Antibody Fv mutants against a transthyretin-like protein from Strongyloides

The target was a transthyretin-like family-containing protein from Strongyloides, a genus of parasitic nematodes; the sequence used may be one domain of it. The binder was an antibody Fv, a paired VH and VL. All structures and binding outcomes here were computed, not measured in an experiment.

Target sequence: MQSIGVRGILKCGNEPASNVHVKLIDEDRGPDSDDLLDSSYTDHDGKFQLSGHAYELTNIDVELHILHDCNNNGKTCQREWLIRIPEKYISQDREPKKFINLGTLNLEVELEQEDKECK

Starting design: VH: QVQLKESGPGLVAPSQSLSITCTVSGFSLTKYEVNWVRQPPEKGLEWLGMIRSSGSTRYNSALKSRLSITKDNSKSQVFLKMNSLQTDDTARYYCAMRHRVYPLEYWGQGTLVTVSA VL: NIMMTQSPSSLAVSAGEKVTMSCKSSQSFTFNIKLEAPIAWYQQKPGQSPKLLIYWVSKRDSGVPDRFTGSGSGTDFTLTINSVQTEDLAVYYCHQGLYSSTFGGGTKLEIK

Predicted starting complex, target first:
């Protein structure tokens, strides 16, 4: 039994980034689809908190996906932040011992490594 | 077992276009991403671009205007096209598999492309 | 794009010696101190395709001997081979990226 907890606050410039879809994914390197551990939308203050668990023999590979339109000018392809969660934050219990607090993230910033997700 | 194999033209004249096919097995292009990397003779590795499981692409900014990467998921094939070849585009061209946040774990053996008049 | 600068460009050592090689990036990769940089190291033996050794700065790929260690933070990263073996003759490349990526120029390791 393995679990993970992640929290933070999203902003777009000086404004909270509310209603942003955030997902916590267990990356399955086998043939199967990724397992969704948790999914939420940021609140009116841009806050999110996600947690989940999985039954696996090996350590889970956890990703936080943030798919947003901050400074995207109505384009159909959304900006994608994909963040790997280090293994040291994975607990060996059903409930996480601690949440990784990412603090405040300003989605206005263009990361060299960010991507676009087109439908 | 994961395998990637590049198939290209071998010899190409300057100013022409290059087309290389990467045929993959042991994994699905709907889950894994394929990257293209080239290596001129006796020189280093140069990343060219990638195609994600979703079909979205990214390119080396210095080469972006000349590159196109596409795929056919049902045929397990990824295609590299490069326009306006010059002699300094002579290199061994590799395709390599990646899964999202992981590095380029599996590589093909590469195919040599020589650009010569 | 982020540039990756490797040093030295080549070196020669005797078997059993310790080797350290450097990789420097033009900018930091982490915007949060709790996250790891997307740094990998590849080994390319003569006539072969590159082989993954290290990813996420310090994690060894499956089957990689423990004499290979990666370390670093910020813009400075190193690969260390604690006791070089004759089969370690290769060029070593550092690499950055999740989606767009950059290789360093390589460090050629020769065994005296």
């Amino acid at each position: 039994m393995q679990s993970i907890g992640v929290r933070g606050i999203l902003k777009c410039g000086n404004e909270p980034a509310s209603n942003v879809h955030v997902k916590l994914i267990d990356e399955d390197r086998g043939p199967d689809s990724d397992d969704l551990l948790d999914s939420s939308y940021t609140d009116h203050d841009g806050k999110f908190q996600l947690s989940g668990h999985a039954y696996e023999l090996t350590n889970i590979d956890v990703e936080l996906h943030i798919l947003h339109d901050c400074n995207n000018n109505g384009k159909t392809c959304q900006r994608e932040w994909l963040i790997r969660i280090p293994e040291k934050y994975i607990s060996q219990d059903r409930e996480p011992k601690k949440f990784i607090n990412l603090g405040t993230l300003n989605l206005e910033v263009e990361l060299e490594q960010e991507d676009k997700e087109c439908k | 077992q994961v395998q990637l194999k590049e198939s290209g033209p071998g010899l190409v004249a300057p100013s022409q276009s290059l087309s290389i096919t990467c045929t993959v097995s042991g994994f699905s292009l709907t889950k894994y991403e394929v990257n293209w990397v080239r290596q001129p003779p006796e020189k280093g590795l140069e990343w060219l671009g990638m195609i994600r499981s979703s079909g979205s692409t990214r390119y080396n900014s210095a080469l972006k205007s000349r590159l196109s990467i596409t795929k056919d998921n049902s045929k397990s094939q990824v295609f590299l096209k490069m326009n306006s070849l010059q002699t300094d585009d002579t290199a061994r061209y590799y395709c390599a598999m990646r899964h999202r946040v992981y590095p380029l774990e599996y590589w093909g053996q590469g195919t040599l492309v020589t650009v010569s008049a | 794009n982020i540039m990756m600068t490797q040093s030295p460009s080549s070196l020669a050592v005797s078997a059993g010696e310790k080797v350290t090689m450097s990789c420097k990036s033009s900018q930091s990769f982490t915007f949060n101190i709790k996250l790891e940089a997307p740094i990998a190291w590849y080994q390319q033996k003569p006539g072969q395709s590159p082989k993954l050794l290290i990813y996420w700065v310090s994690k060894r790929d499956s089957g990689v001997p423990d004499r290979f260690t990666g370390s670093g933070s910020g813009t400075d990263f190193t690969l260390t081979i604690n006791s070089v073996q004759t089969e370690d003759l290769a060029v070593y490349y550092c690499h950055q990226g999740l989606y767009s990526s950059t290789f360093g120029g390589g460090t050629k390791l020769e065994i005296k």

Binder residues are marked VH or VL and numbered sequentially along each chain; unmarked residues belong to the target. The site of the starting design combined an acidic loop around E27 to D34, a strand holding W81, L82, I83 and R84, and a stretch from I100 to E117 rich in glutamate and aspartate. VH faced mainly the acidic loop and the acidic end of that stretch, while VL covered W81, I83, L105 and L111. Each mutant was compared with the reference, the best design so far, which at first was the starting design.

The first mutant carried VH Y102I. In the reference, VH Y102, in CDR-H3, packed against E27, R29 and D61 and hydrogen-bonded to D61. It seemed that the Y102I variant would bind the target far more strongly than the reference, and it became the new reference in these predictions. VH I102 kept the packing but lost the hydrogen bond, while VL Y55 gained hydrogen bonds to R29 and D61. Those new bonds may have compensated for the lost one, though they hardly explain so large a gain.

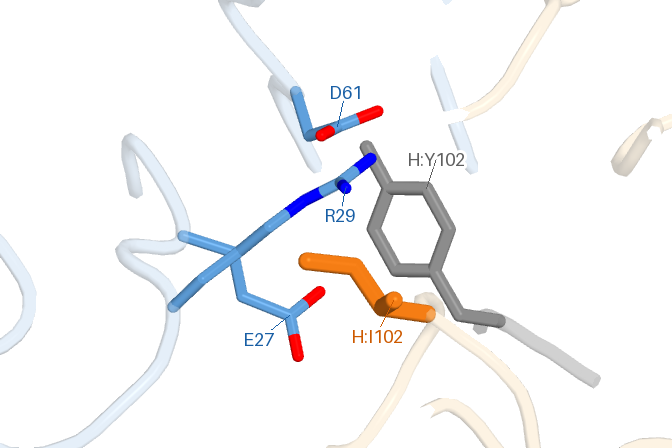
Close-up of VH Y102I, with the old side chain in gray, the new one in orange and target residues E27, R29 and D61 in blue. These views use one predicted model apiece and draw its polar contacts as dashes; the discussion ignores those that don't recur across predictions.

The next mutant combined VL F31L/K34F/Y99L. VL F31 packed on W81, I83, L105 and L111; VL K34 packed on I100 and hydrogen-bonded to the backbone of N101; VL Y99 packed on L82 and the Q113 to D115 stretch and hydrogen-bonded to E80. In terms of predicted binding, the triple mutant was a large step backward, and the reference stayed. The modelled pose shifted, VL L31 lost steady contact, VL F34 only grazed Q113, and VL L99 packed on E112 alone. Losing two aromatic rings and a positive charge probably weakened the VL side, but the mutations cannot be separated.

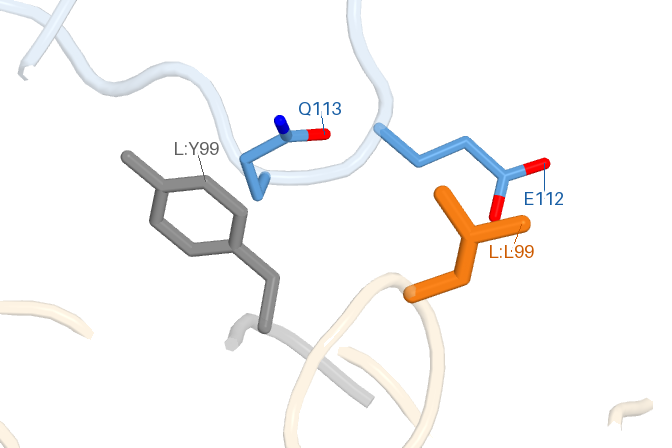
Close-up of VL Y99L, with the old binder laid onto the new pose and target residues E112 and Q113 drawn.

VH V101T was then tested alone. VH V101 packed on E27, E63 and R84, and its backbone hydrogen-bonded to E27. With V101T in the binder, predicted binding was likely on par with the reference, which was kept. VH T101 held the backbone bond and added a side-chain hydrogen bond to E27, while a salt bridge between VL E36 and R84 was lost. The two residues are similar in size, so the added polar contact may simply have been offset elsewhere.

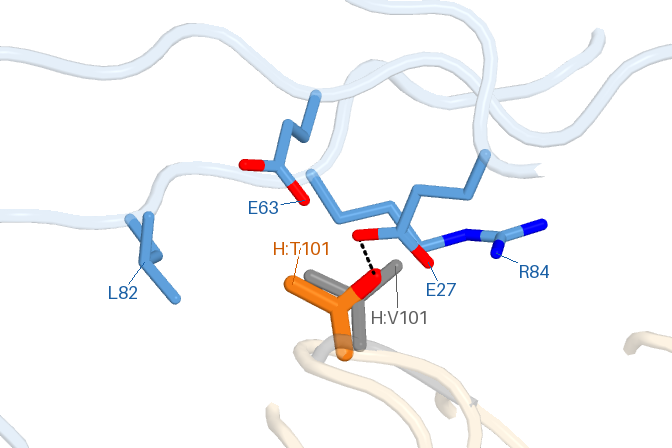
Close-up of VH V101T, with target residues E27, E63, L82 and R84 drawn.

In VL K34Y, the lysine replaced was the one packing on I100 and bonding to the backbone of N101. The mutant was compared with the reference, and its predicted binding was judged worse, so the reference stayed. VL Y34 turned to Q113, with packing and a hydrogen bond, as the pose shifted and VH R52 lost its salt bridge with E80. The new contact probably did not repay those losses.

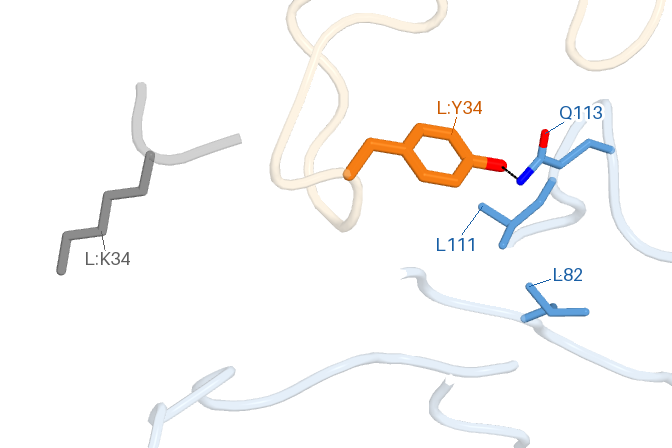
Close-up of VL K34Y, with the old binder laid onto the new pose and target residues L82, L111 and Q113 drawn.

VL N32S changed a CDR-L1 residue whose side chain hydrogen-bonded to the backbone of L102. It seemed that this variant would bind far less strongly than the reference, which was retained under the same predictions. The model gave no settled placement of the complex, so no new contacts could be read. One lost hydrogen bond hardly accounts for a drop of this size.

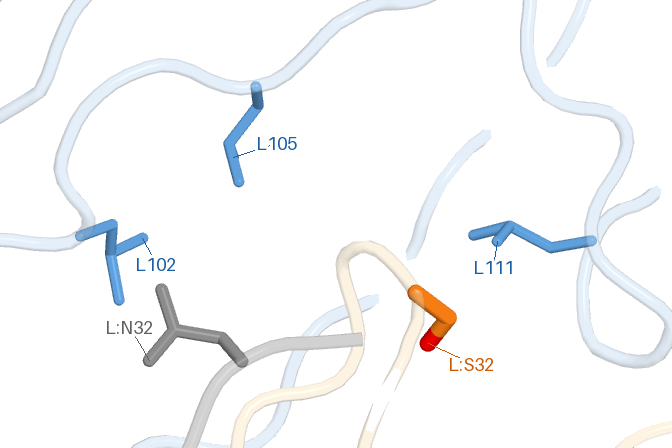
Close-up of VL N32S, with the variant laid onto the earlier design's pose and target residues L102, L105 and L111 drawn.

Another mutant joined VH H99S/R100A with VL F31G. VH H99 packed on E27 and D34, VH R100 formed a salt bridge with E63 and packed on E27, E63 and L82, and VL F31 covered W81, I83, L105 and L111. In terms of predicted binding, this was a large step backward, and the reference was unchanged. Again the model did not settle on a placement. All three replacements removed side-chain bulk, a likely reason for the loss, but their shares are unknown.

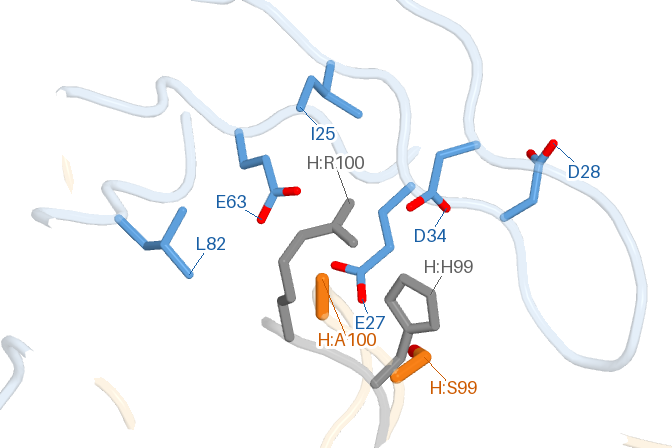
Close-up of VH R100A and H99S, with the variant laid onto the earlier design's pose and target residues I25, E27, D28, D34, E63 and L82 drawn.

VL G97E altered a CDR-L3 glycine that made only marginal contact with Q113. With G97E in the binder, the prediction was a far poorer binder than the reference, which stayed in place. No reliable placement was obtained. Glutamate is larger and negatively charged, and it was probably unwelcome beside a stretch containing E112 and E114.

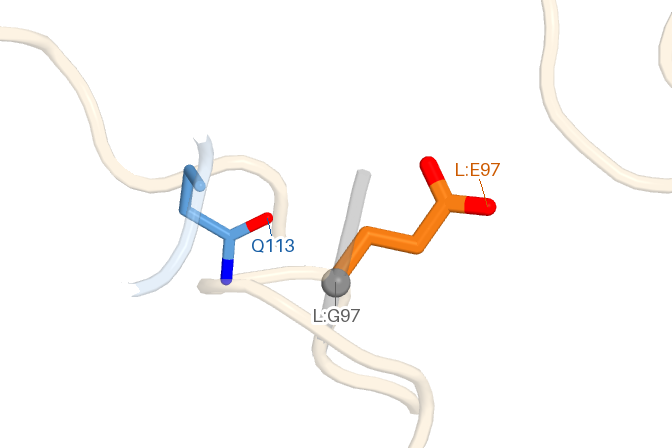
Close-up of VL G97E, with the variant laid onto the earlier design's pose and target residue Q113 drawn.

The mutant VH E33W/V101T with VL L35I followed. VH E33 had no steady contact, VH V101 was as described above, and VL L35 packed on I83 and L102. Compared with the reference, its predicted binding was judged better, and it became the new reference. VH W33 packed on L82, Q113, E114 and D115 and hydrogen-bonded to D115; VH T101 bonded to E63; VL I35 kept its predecessor's packing. Replacing a negative charge with a large aromatic beside acidic residues may have helped, though the three mutations were not separated.

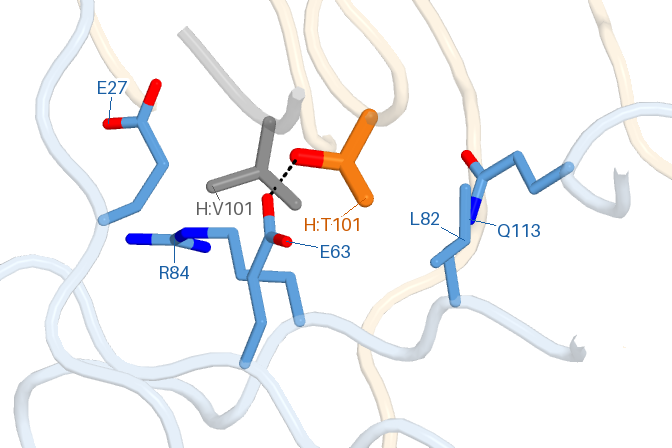
Close-up of VH V101T, with target residues E27, E63, L82, R84 and Q113 drawn.

VL K34Y was repeated on this new reference, where VL K34 packed on Y89 and I100 and bonded to the backbone of N101. It seemed that the variant would bind about as strongly as the reference, which was kept on that prediction. VL Y34 packed on Q113 and bonded to its backbone, while VL N32 lost its bond to L102. One set of contacts appears to have been traded for another.

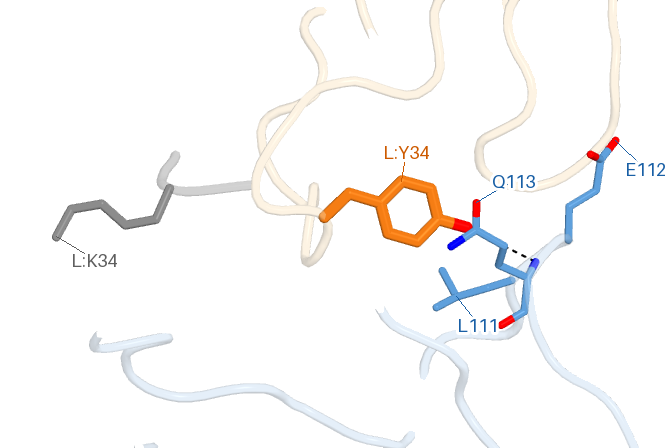
Close-up of VL K34Y, with the old binder laid onto the new pose and target residues L111, E112 and Q113 drawn.

Next came VH Y32F/S54P with VL D61Q. VH S54, in CDR-H2, hydrogen-bonded to D115 through both side chain and backbone and packed on K116; VH Y32 and VL D61 made only marginal contact with G30 and R29 respectively. In terms of predicted binding, the mutant was a large step backward, and the reference stayed. VH P54 and VL Q61 had no steady contact, and VH F32 only grazed R29. Proline has neither a hydroxyl nor a backbone N–H, which probably cost the bonds to D115, although the mutations came together.

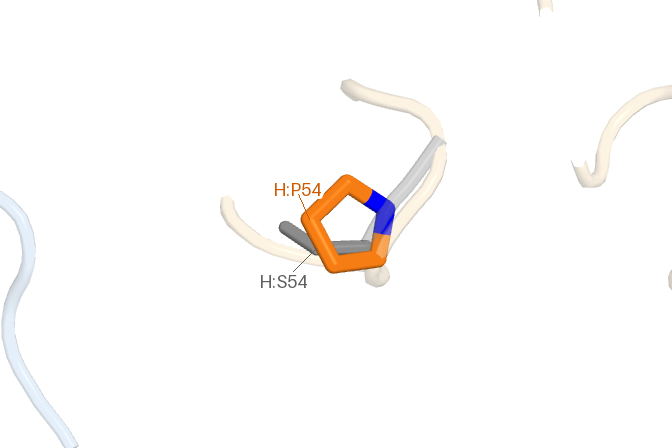
Close-up of VH S54P, with the old binder laid onto the new pose and no target residue close enough to be drawn.

The following mutant, VH I102Y with VL N32S/G97S, revisited three positions. VH I102 packed on R29, VL N32 packed on L102 and bonded to its backbone, and VL G97 lay at the edge of E112 and Q113. With these mutations in the binder, a better binder than the reference was predicted, and the mutant became the new reference. VH Y102 packed on E27 and R29 and hydrogen-bonded to D61, VL S32 kept the bond to L102, and VL S97 stayed marginal. The regained bond to D61 may have contributed, but no single mutation can be credited.

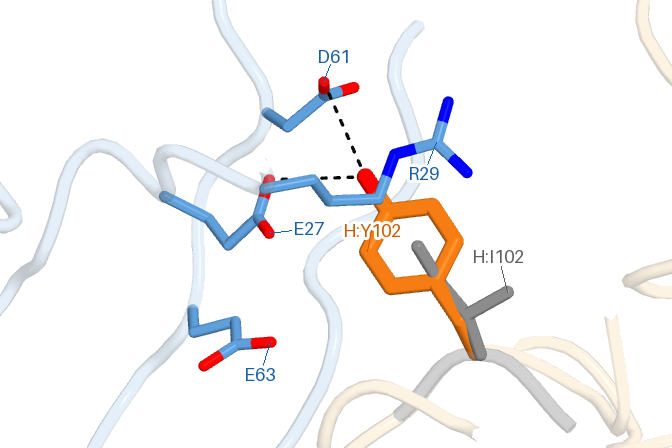
Close-up of VH I102Y, with target residues E27, R29, D61 and E63 drawn.

VH Y32H/R52M was combined with VL K34H. VH Y32 bonded to the backbone of R29; VH R52 bonded to the backbones of L111, E112 and E114 and packed on E114 and D115; VL K34 packed on I100 and L102. Compared with the reference, the mutant's predicted binding was judged far worse, and the reference stayed. VH H32 lost steady contact and VH M52 kept only packing, while VL H34 gained a hydrogen bond to Y89. Methionine cannot replace arginine's charge or hydrogen bonds, a likely part of the loss within this group.

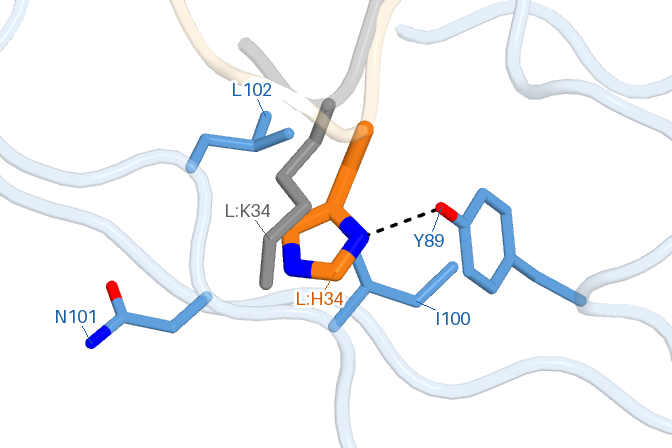
Close-up of VL K34H, with target residues Y89, I100, N101 and L102 drawn.

VH W33Y replaced the tryptophan that packed on L82, Q113 and D115 and hydrogen-bonded to D115. It seemed that the variant would bind about as strongly as the reference, which was therefore kept on prediction. VH Y33 packed on Q113 and D115 and bonded to the backbone of Q113. Both side chains are aromatic and able to hydrogen-bond, which probably explains the similarity.

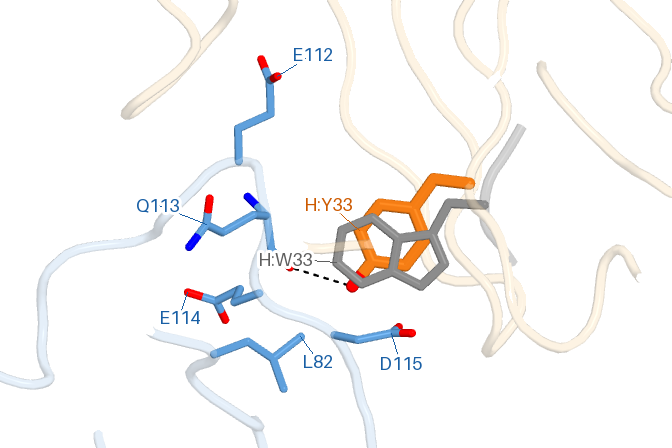
Close-up of VH W33Y, with target residues L82, E112, Q113, E114 and D115 drawn.

The last mutant was VH R100D. VH R100 formed salt bridges with D34 and E63 and packed on L82. In terms of predicted binding, it was neither a gain nor a loss, and the reference stayed. VH D100 kept the packing on L82 but sat near the like charges of E27 and E63, while VL K59 gained a salt bridge with D61. That new bridge may have offset part of the cost, but the contacts do not fully explain the tie.

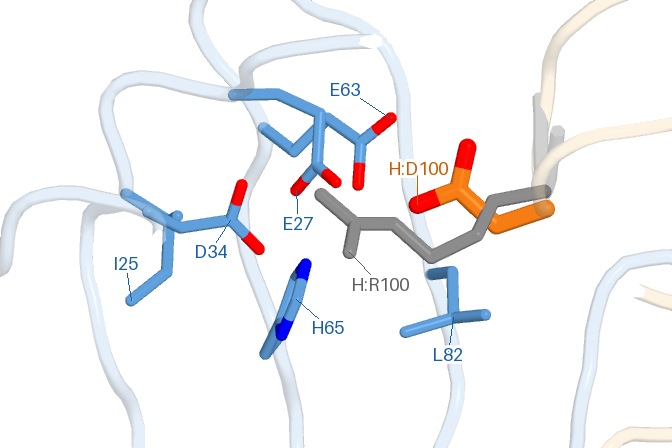
Close-up of VH R100D, with target residues I25, E27, D34, E63, H65 and L82 drawn.

The best design overall was therefore the mutant that introduced VH I102Y with VL N32S/G97S. Relative to the start it carried VH E33W/V101T and VL N32S/L35I/G97S, with VH 102 back to tyrosine, and it was predicted to bind far more strongly.

Final design: VH: QVQLKESGPGLVAPSQSLSITCTVSGFSLTKYWVNWVRQPPEKGLEWLGMIRSSGSTRYNSALKSRLSITKDNSKSQVFLKMNSLQTDDTARYYCAMRHRTYPLEYWGQGTLVTVSA VL: NIMMTQSPSSLAVSAGEKVTMSCKSSQSFTFSIKIEAPIAWYQQKPGQSPKLLIYWVSKRDSGVPDRFTGSGSGTDFTLTINSVQTEDLAVYYCHQSLYSSTFGGGTKLEIK

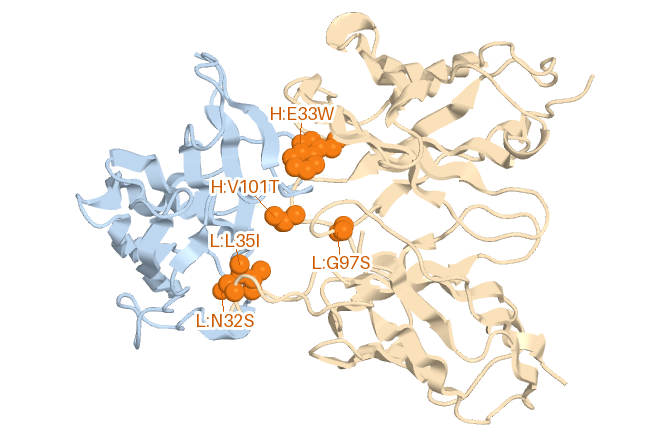
The whole final complex, with the target in pale blue, the binder in pale orange and the side chains that differ from the start as orange spheres.

Taken together, the predictions favor a binder that meets the acidic E110 to D115 stretch with hydrogen-bonding, positively charged and aromatic side chains. At VH 33, tryptophan and tyrosine were equivalent, and either seems preferable to glutamate, although that replacement was tested only within a group. Arginine at VH 52 and serine at VH 54 are best kept, since the groups that lost them fared far worse. On the VL side, aromatic residues at 31 and 99 suit the hydrophobic patch and its edge, again on grouped evidence. Lysine at VL 34 was never improved upon: tyrosine was worse in one background and equal in another. VL 97 should stay small and uncharged, as glutamate alone was strongly unfavorable.

Other positions depended on context. VL N32S was very poor alone but was carried within a better group later. At VH 102, isoleucine was far better at first, yet tyrosine returned in a later improvement. VH R100 looked well matched to D34 and E63, but aspartate tied with it, so its salt bridges were not shown to be essential. The main things to avoid are added negative charge near E112, proline at VH 54, and the simultaneous loss of several large contact residues.